Side-chain requirements of a minibinder against Gp154

A phenylalanine stands out on one helix of Gp154, between small nonpolar side chains and a stretch rich in lysine, arginine and tyrosine. This site was the target of a 94-residue minibinder.

Target sequence: MKYREEEFLEELRHYIESTYSQHYASDKIQTLDVIDACGDATAFCRSNILKYASRFDRKGSARQDLLKVLHYGVLLMHFYTRDQANYAAATFAAQED

Starting binder: SKLREQLKELIRQAKSADEDNYAEVIEKVMAFLKLIRPYKSASMQKLRGHLAQMLQYLMFKLKVASGLVSEDEFDEDFEFDLDEDDVDEFDFDQ

A model of the two together, with the target as the first chain:
Amino acid sequence: MKYREEEFLEELRHYIESTYSQHYASDKIQTLDVIDACGDATAFCRSNILKYASRFDRKGSARQDLLKVLHYGVLLMHFYTRDQANYAAATFAAQED
Amino acid sequence: SKLREQLKELIRQAKSADEDNYAEVIEKVMAFLKLIRPYKSASMQKLRGHLAQMLQYLMFKLKVASGLVSEDEFDEDFEFDLDEDDVDEFDFDQ
Repeated sequence: MKYREEEFLEELRHYIESTYSQHYASDKIQTLDVIDACGDATAFCRSNILKYASRFDRKGSARQDLLKVLHYGVLLMHFYTRDQANYAAATFAAQED
Repeated sequence: SKLREQLKELIRQAKSADEDNYAEVIEKVMAFLKLIRPYKSASMQKLRGHLAQMLQYLMFKLKVASGLVSEDEFDEDFEFDLDEDDVDEFDFDQ
């Protein structure tokens, strides 16, 4: 890959794994589950992507902010594609009635 | 509008909350998210994202106040960027 994509994907994987071993990890997951139950997981992920993408080169924490952008991007992919799959399944079931 | 005034009050409550009322404010944020669910515009989706960040902040503060989590676990993820002056930017007129 021309732009070191394999290197950054490996770094992202290690970063994401490390977030699950943090002391507060289960509490963050519980909070995200509450936000998802409200129907707002995609809005939450989008807002965090915009937050970190808009500031990453101004605070001296650029690498961590870029990793947060990528992590919320992965989470947004999960929630969005899950919701699309659920909609498709519900539409198909309604057509069989 | 009444929804704008409710949102302004909610922002004030979240910023001034303490150990005696974090749980109450969390419930009010969740109720407000339910109340504004019919509003589907791009500005309302932005507001929902900010309110979800506020929920995360309040839930962290509640756990700290309850002795379950240390304040040293604070993360920039827990900041929310929503002020009373921003409220006029949201379109409640659908």

All structures and effects of mutations were computed predictions, not measurements. In the starting model, the binder's third helix lay across target F44, I35 and T31, while its acidic tail met target K28, R55 and K68. Below, residues belong to the binder unless assigned to the target.

1. The first mutant combined V to I at position 69 with D to V at position 77, both in the tail. V69 had rested on target Y24, while D77 had formed salt bridges with target K28 and K68 and hydrogen bonds with target Y52 and Y72. The predicted consequence was weakened binding. Both new residues only grazed the target. Valine cannot replace a carboxylate's interactions, a likely cause, although the mutations were not separated.

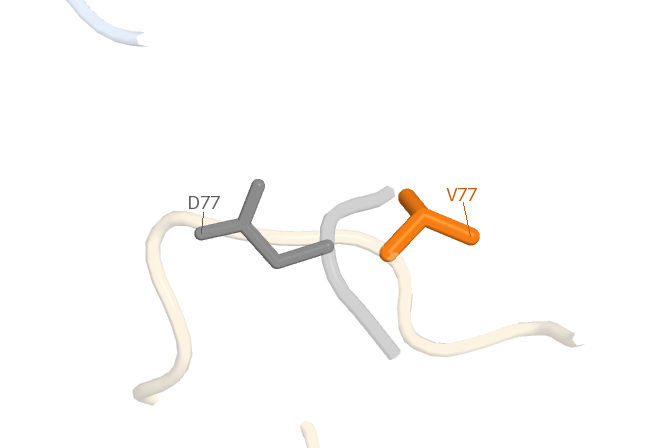
D to V at position 77, with the old binder laid onto the new pose, the old side chain gray and the new orange; target residues, blue elsewhere, are too distant to appear. Dashes in these pictures mark polar contacts in a single prediction; the text counts only contacts that most of the models share.

2. The starting design next received R to M at position 48 and Q to I at position 53, in the third helix. R48 had formed a salt bridge with target D40, and Q53 had touched target F44 and hydrogen-bonded to target N48. The model suggested that the pair left affinity far lower than before. I53 still met target F44, but both polar interactions disappeared, implying that nonpolar bulk was a poor substitute.

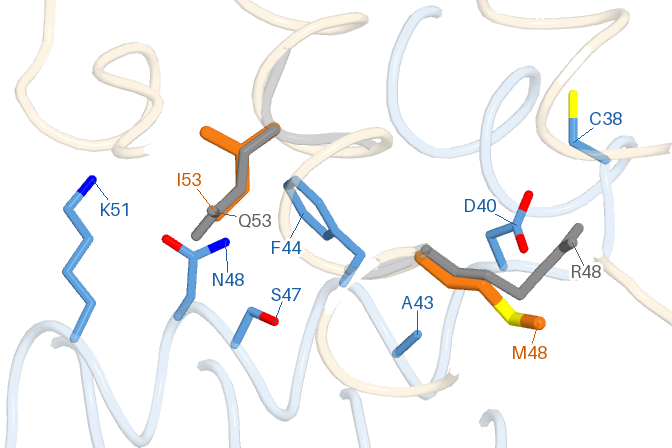
R to M at position 48 and Q to I at position 53, with target D40, F44 and N48.

3. V to D at position 69 accompanied E to K at position 76. V69 had touched target Y24, and E76 had paired with target R55 while lying near target D65. Predicted binding was diminished. D69 sat near the like charge of target D27, and K76 found no stable partner, so either charge change could have been responsible.

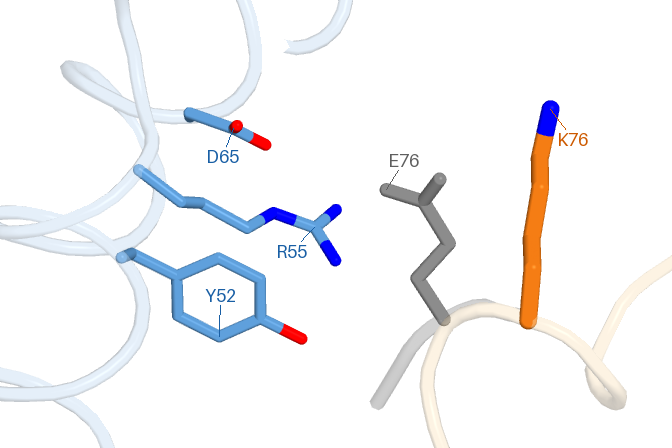
E to K at position 76, with target Y52, R55 and D65.

4. Q to R at position 45 and M to H at position 59 altered the third helix. Q45 had brushed target A43 and R46, while M59 had lain against target T31 and V34. The computed consequence was greatly weakened binding. The binder shifted, with R45 pairing with target D40, R48 losing its packing there, and H59 meeting target D27. Competition between the arginines or loss of methionine's nonpolar contacts may have displaced it.

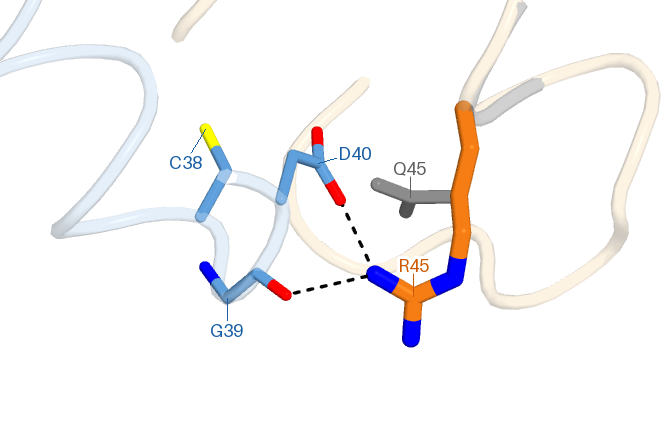
Q to R at position 45, with the old binder laid onto the new pose beside target C38, G39 and D40.

5. K to R at position 46 replaced a third-helix residue that scarcely reached target S47. The model suggested that this left affinity higher than before, and the mutant became the best design so far. Arginine was just as peripheral, although Q53 gained packing against target S47. The contacts offered no clear explanation.

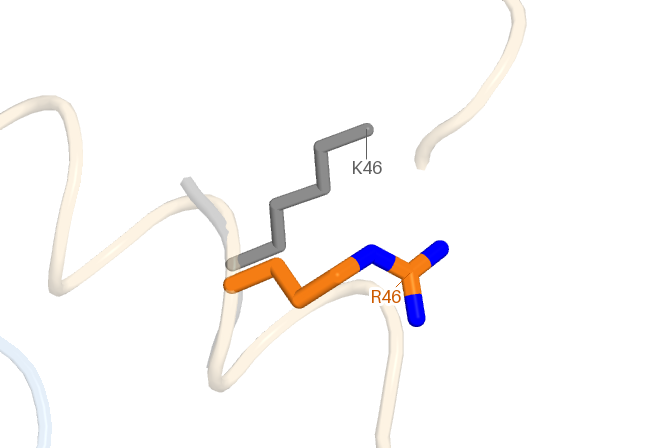
K to R at position 46, with no target residue near enough to draw.

6. With R46 carried forward, A to G at position 52 removed a third-helix methyl group that had nestled against target I35 and F44. Predicted binding was diminished. Glycine hardly reached either residue, and probably both left a gap and made the helix less stable.

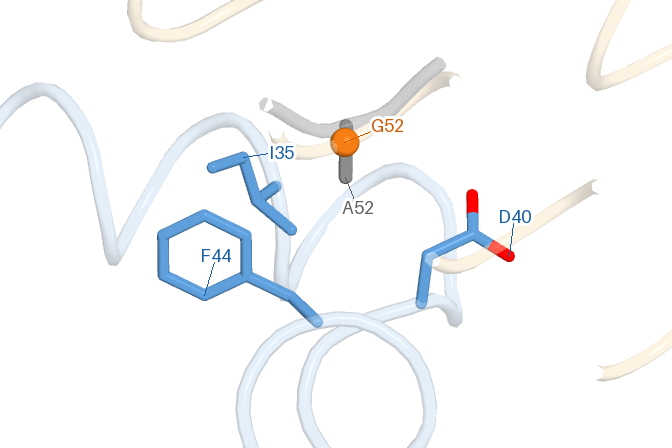
A to G at position 52, with target I35, D40 and F44.

7. A to E at position 52 was paired with E to L at position 73. A52 had touched target I35 and F44, while E73, in the tail, had hydrogen-bonded to target H23 and rested on target Y24. The predicted consequence was greatly weakened binding. The binder could not be placed reliably, so contacts could not explain the result, though a charge forced against a nonpolar patch was a plausible cause.

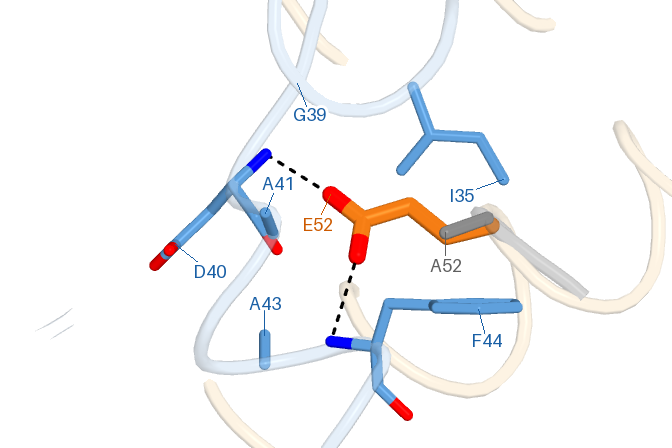
A to E at position 52, with target residues including I35, D40 and F44.

8. V to I at position 69 was made alone, at a valine that now only skimmed target D27. The model suggested that affinity stayed about where it was, and the mutation was not kept. Isoleucine made the same marginal contact, so its extra carbon apparently added little.

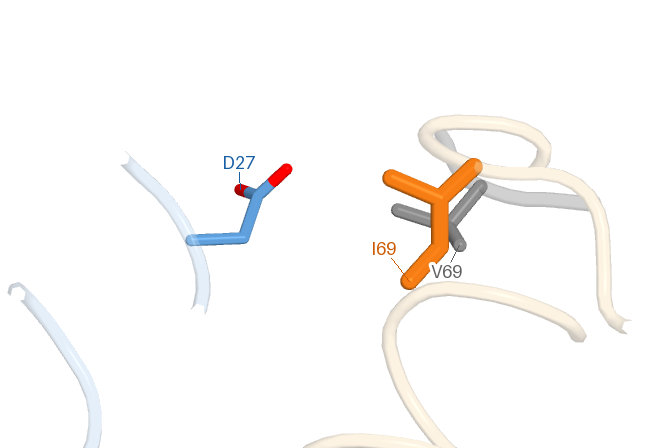
V to I at position 69, with target D27.

9. R to K at position 48 and E to R at position 73 changed the partners of target D40 and of target H23 and Y24, respectively. Modelled binding was diminished. K48 lost the salt bridge despite retaining its charge, while R73 stayed on target Y24 but lost the hydrogen bond. Lysine may have lacked arginine's reach, although either mutation could have contributed.

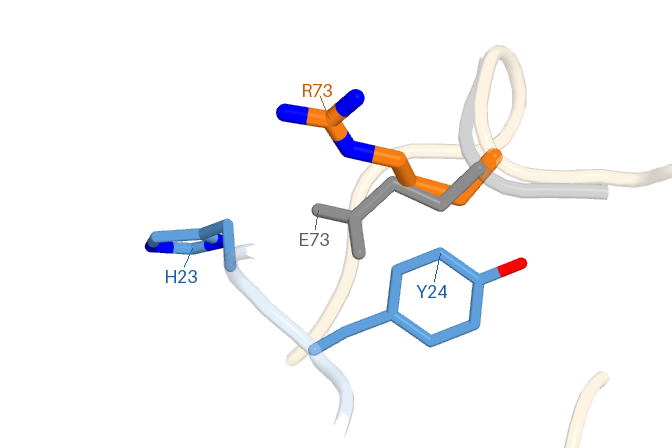
E to R at position 73, with target H23 and Y24.

10. R to Y at position 37 replaced a loop residue that had hydrogen-bonded to the backbone of target C38. The predicted consequence was weakened binding. Tyrosine made no lasting contact, presumably because its rigid ring could not place a donor where the flexible arginine had.

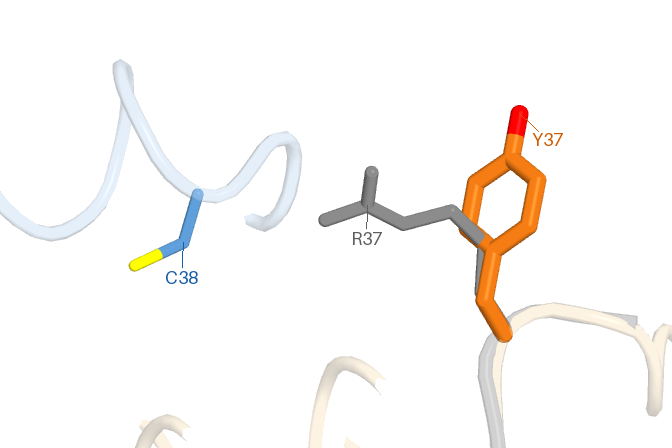
R to Y at position 37, with target C38.

11. A to E at position 52 was made alone, at the alanine facing target I35 and F44. The model suggested that this left affinity far lower than before. E52 pressed against target I35 and the similarly charged target D40, while Q56 and M59 lost packing further along the helix. Crowding and repulsion probably acted together, and this mutation could have accounted for the seventh mutant's result.

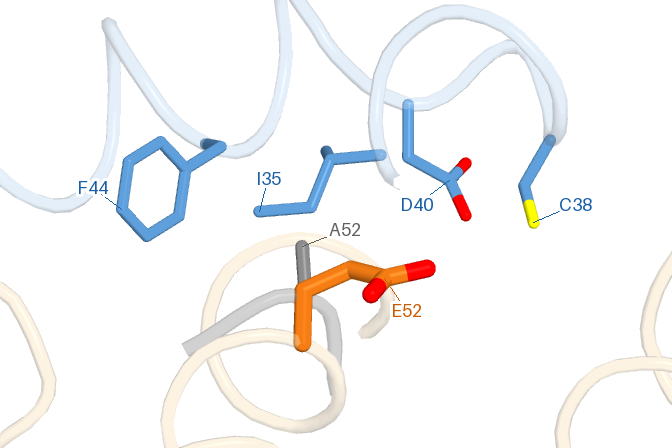
A to E at position 52, with target I35, C38, D40 and F44.

12. L to F at position 33, in the second helix, accompanied D to A at position 77. L33 had grazed target D40, whereas D77 had engaged target K28, K68, Y52 and Y72. Predicted binding was sharply diminished. F33 settled against target C38 and G39, but A77 lost the polar network and R48 lost its salt bridge. The missing carboxylate, the added ring or both may have been responsible.

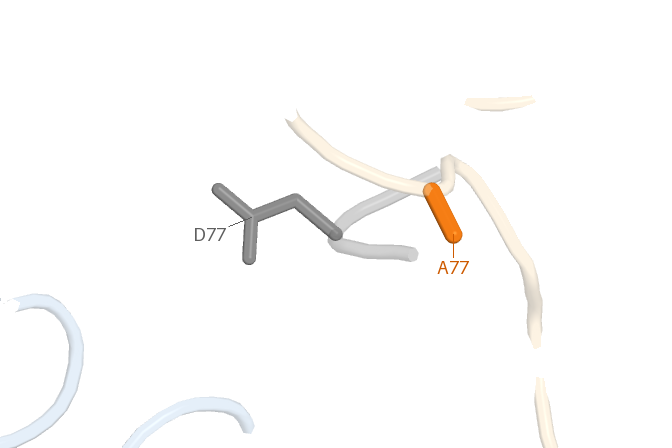
D to A at position 77, with the old binder laid onto the new pose and no target residue near enough to draw.

13. Q to F at position 56, in the third helix, was combined with V to I at position 69. Q56 had lain against target T31 and F44, and V69 had skimmed target D27. The predicted consequence was strengthened binding, making this the best design so far. F56 kept glutamine's partners and added target K28 and I35, while I69 rested on target Y24 and D27. Since I69 alone had been neutral, the gain probably came from the ring covering more nonpolar surface, perhaps with help from isoleucine.

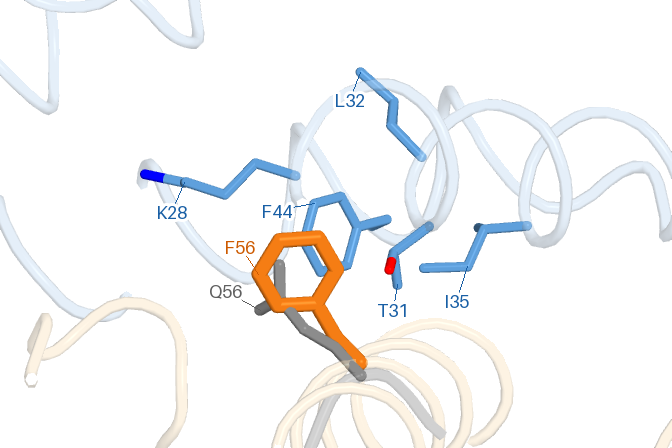
Q to F at position 56, with target K28, T31, L32, I35 and F44.

14. The design carrying R46, F56 and I69 received Q to S at position 53 and E to W at position 73. Q53 had contacted target F44, S47 and N48, and E73 had rested on target H23 and Y24. The model suggested that the pair left affinity lower than before. S53 hardly reached the target, while W73 kept glutamate's partners and I69 lost target Y24. Serine was probably too short, although tryptophan may also have disturbed the tail.

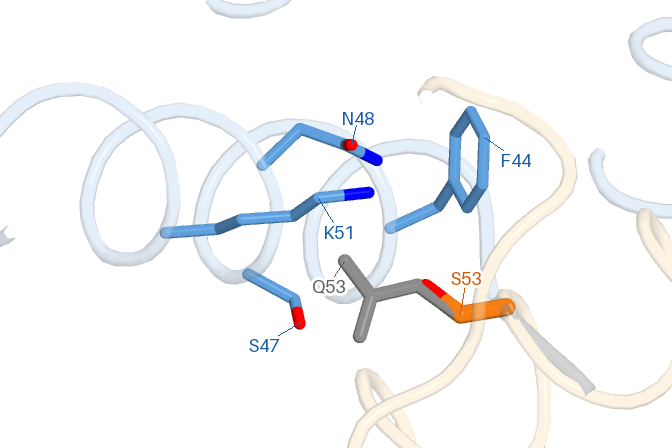
Q to S at position 53, with target F44, S47, N48 and K51.

15. F to D at position 78 replaced a ring in the tail that had lain against target Y24 and K28. Predicted binding was diminished. D78 only brushed target K28 and Y52, and D75 lost its hold on target Y24. Even beside a lysine, this position appeared to favor aromatic packing over additional negative charge.

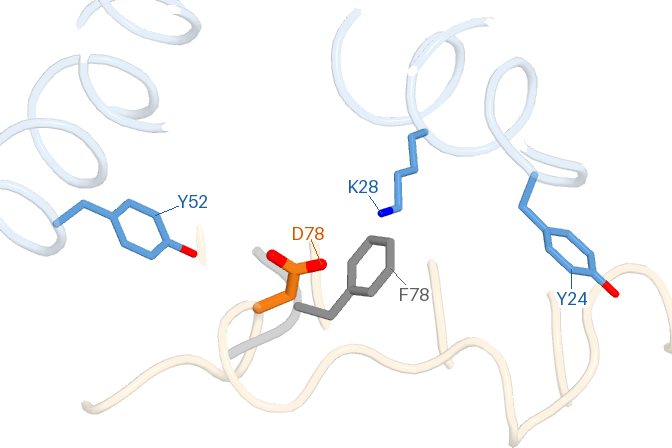
F to D at position 78, with target Y24, K28 and Y52.

16. H to K at position 50 changed a third-helix residue in faint contact with target S47. The computed consequence was essentially preserved binding, and the mutation was not kept. Lysine was equally remote, suggesting that neither side chain contributed much.

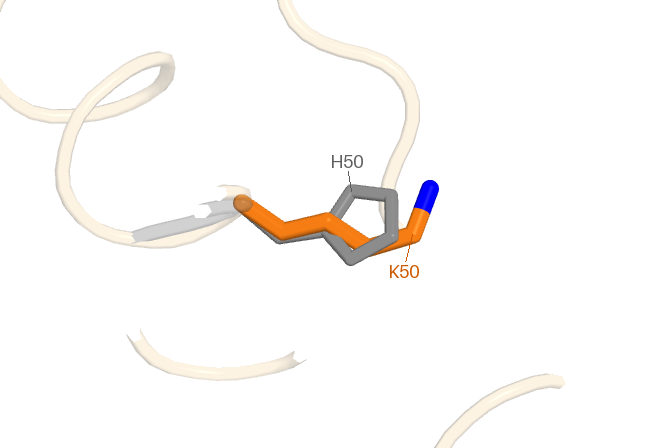
H to K at position 50, with no target residue near enough to draw.

The best design overall was the thirteenth mutant, carrying K to R at position 46, Q to F at position 56 and V to I at position 69. Its interface was modelled with confidence, and its predicted binding was far better than that of the starting design.

Final binder: SKLREQLKELIRQAKSADEDNYAEVIEKVMAFLKLIRPYKSASMQRLRGHLAQMLFYLMFKLKVASGLISEDEFDEDFEFDLDEDDVDEFDFDQ

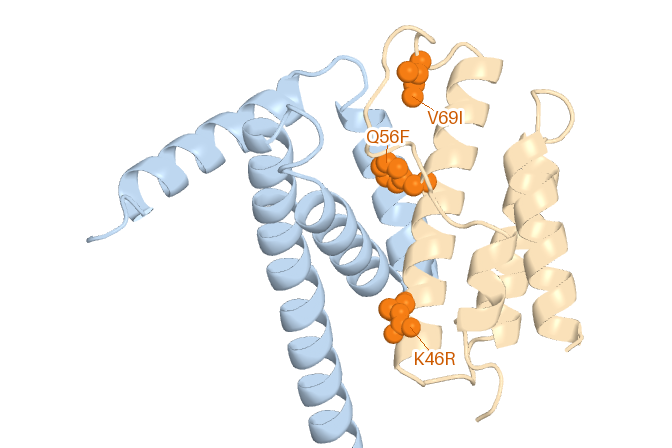
The final complex, with the target pale blue, the binder pale orange and the side chains that differ from the start as orange spheres.

Taken together, the predictions favored a helix fitted closely to target T31, I35 and F44, with alanine at position 52 and phenylalanine at 56. They also favored arginine at 37, near target C38, and at 46, for reasons that remained unclear. Combined mutations gave less direct support for methionine at 59, arginine at 48 to pair with target D40, and glutamine at 53 to reach target N48.

In the tail, the predictions favored an aromatic ring at 78 against target Y24 and K28 and, again from combined mutations, acids at 76 and 77 for the target's basic residues and a branched nonpolar residue at 69. They disfavored glycine and especially glutamate at 52, aspartate at 78, and mutants that traded salt bridges or hydrogen bonds for nonpolar side chains.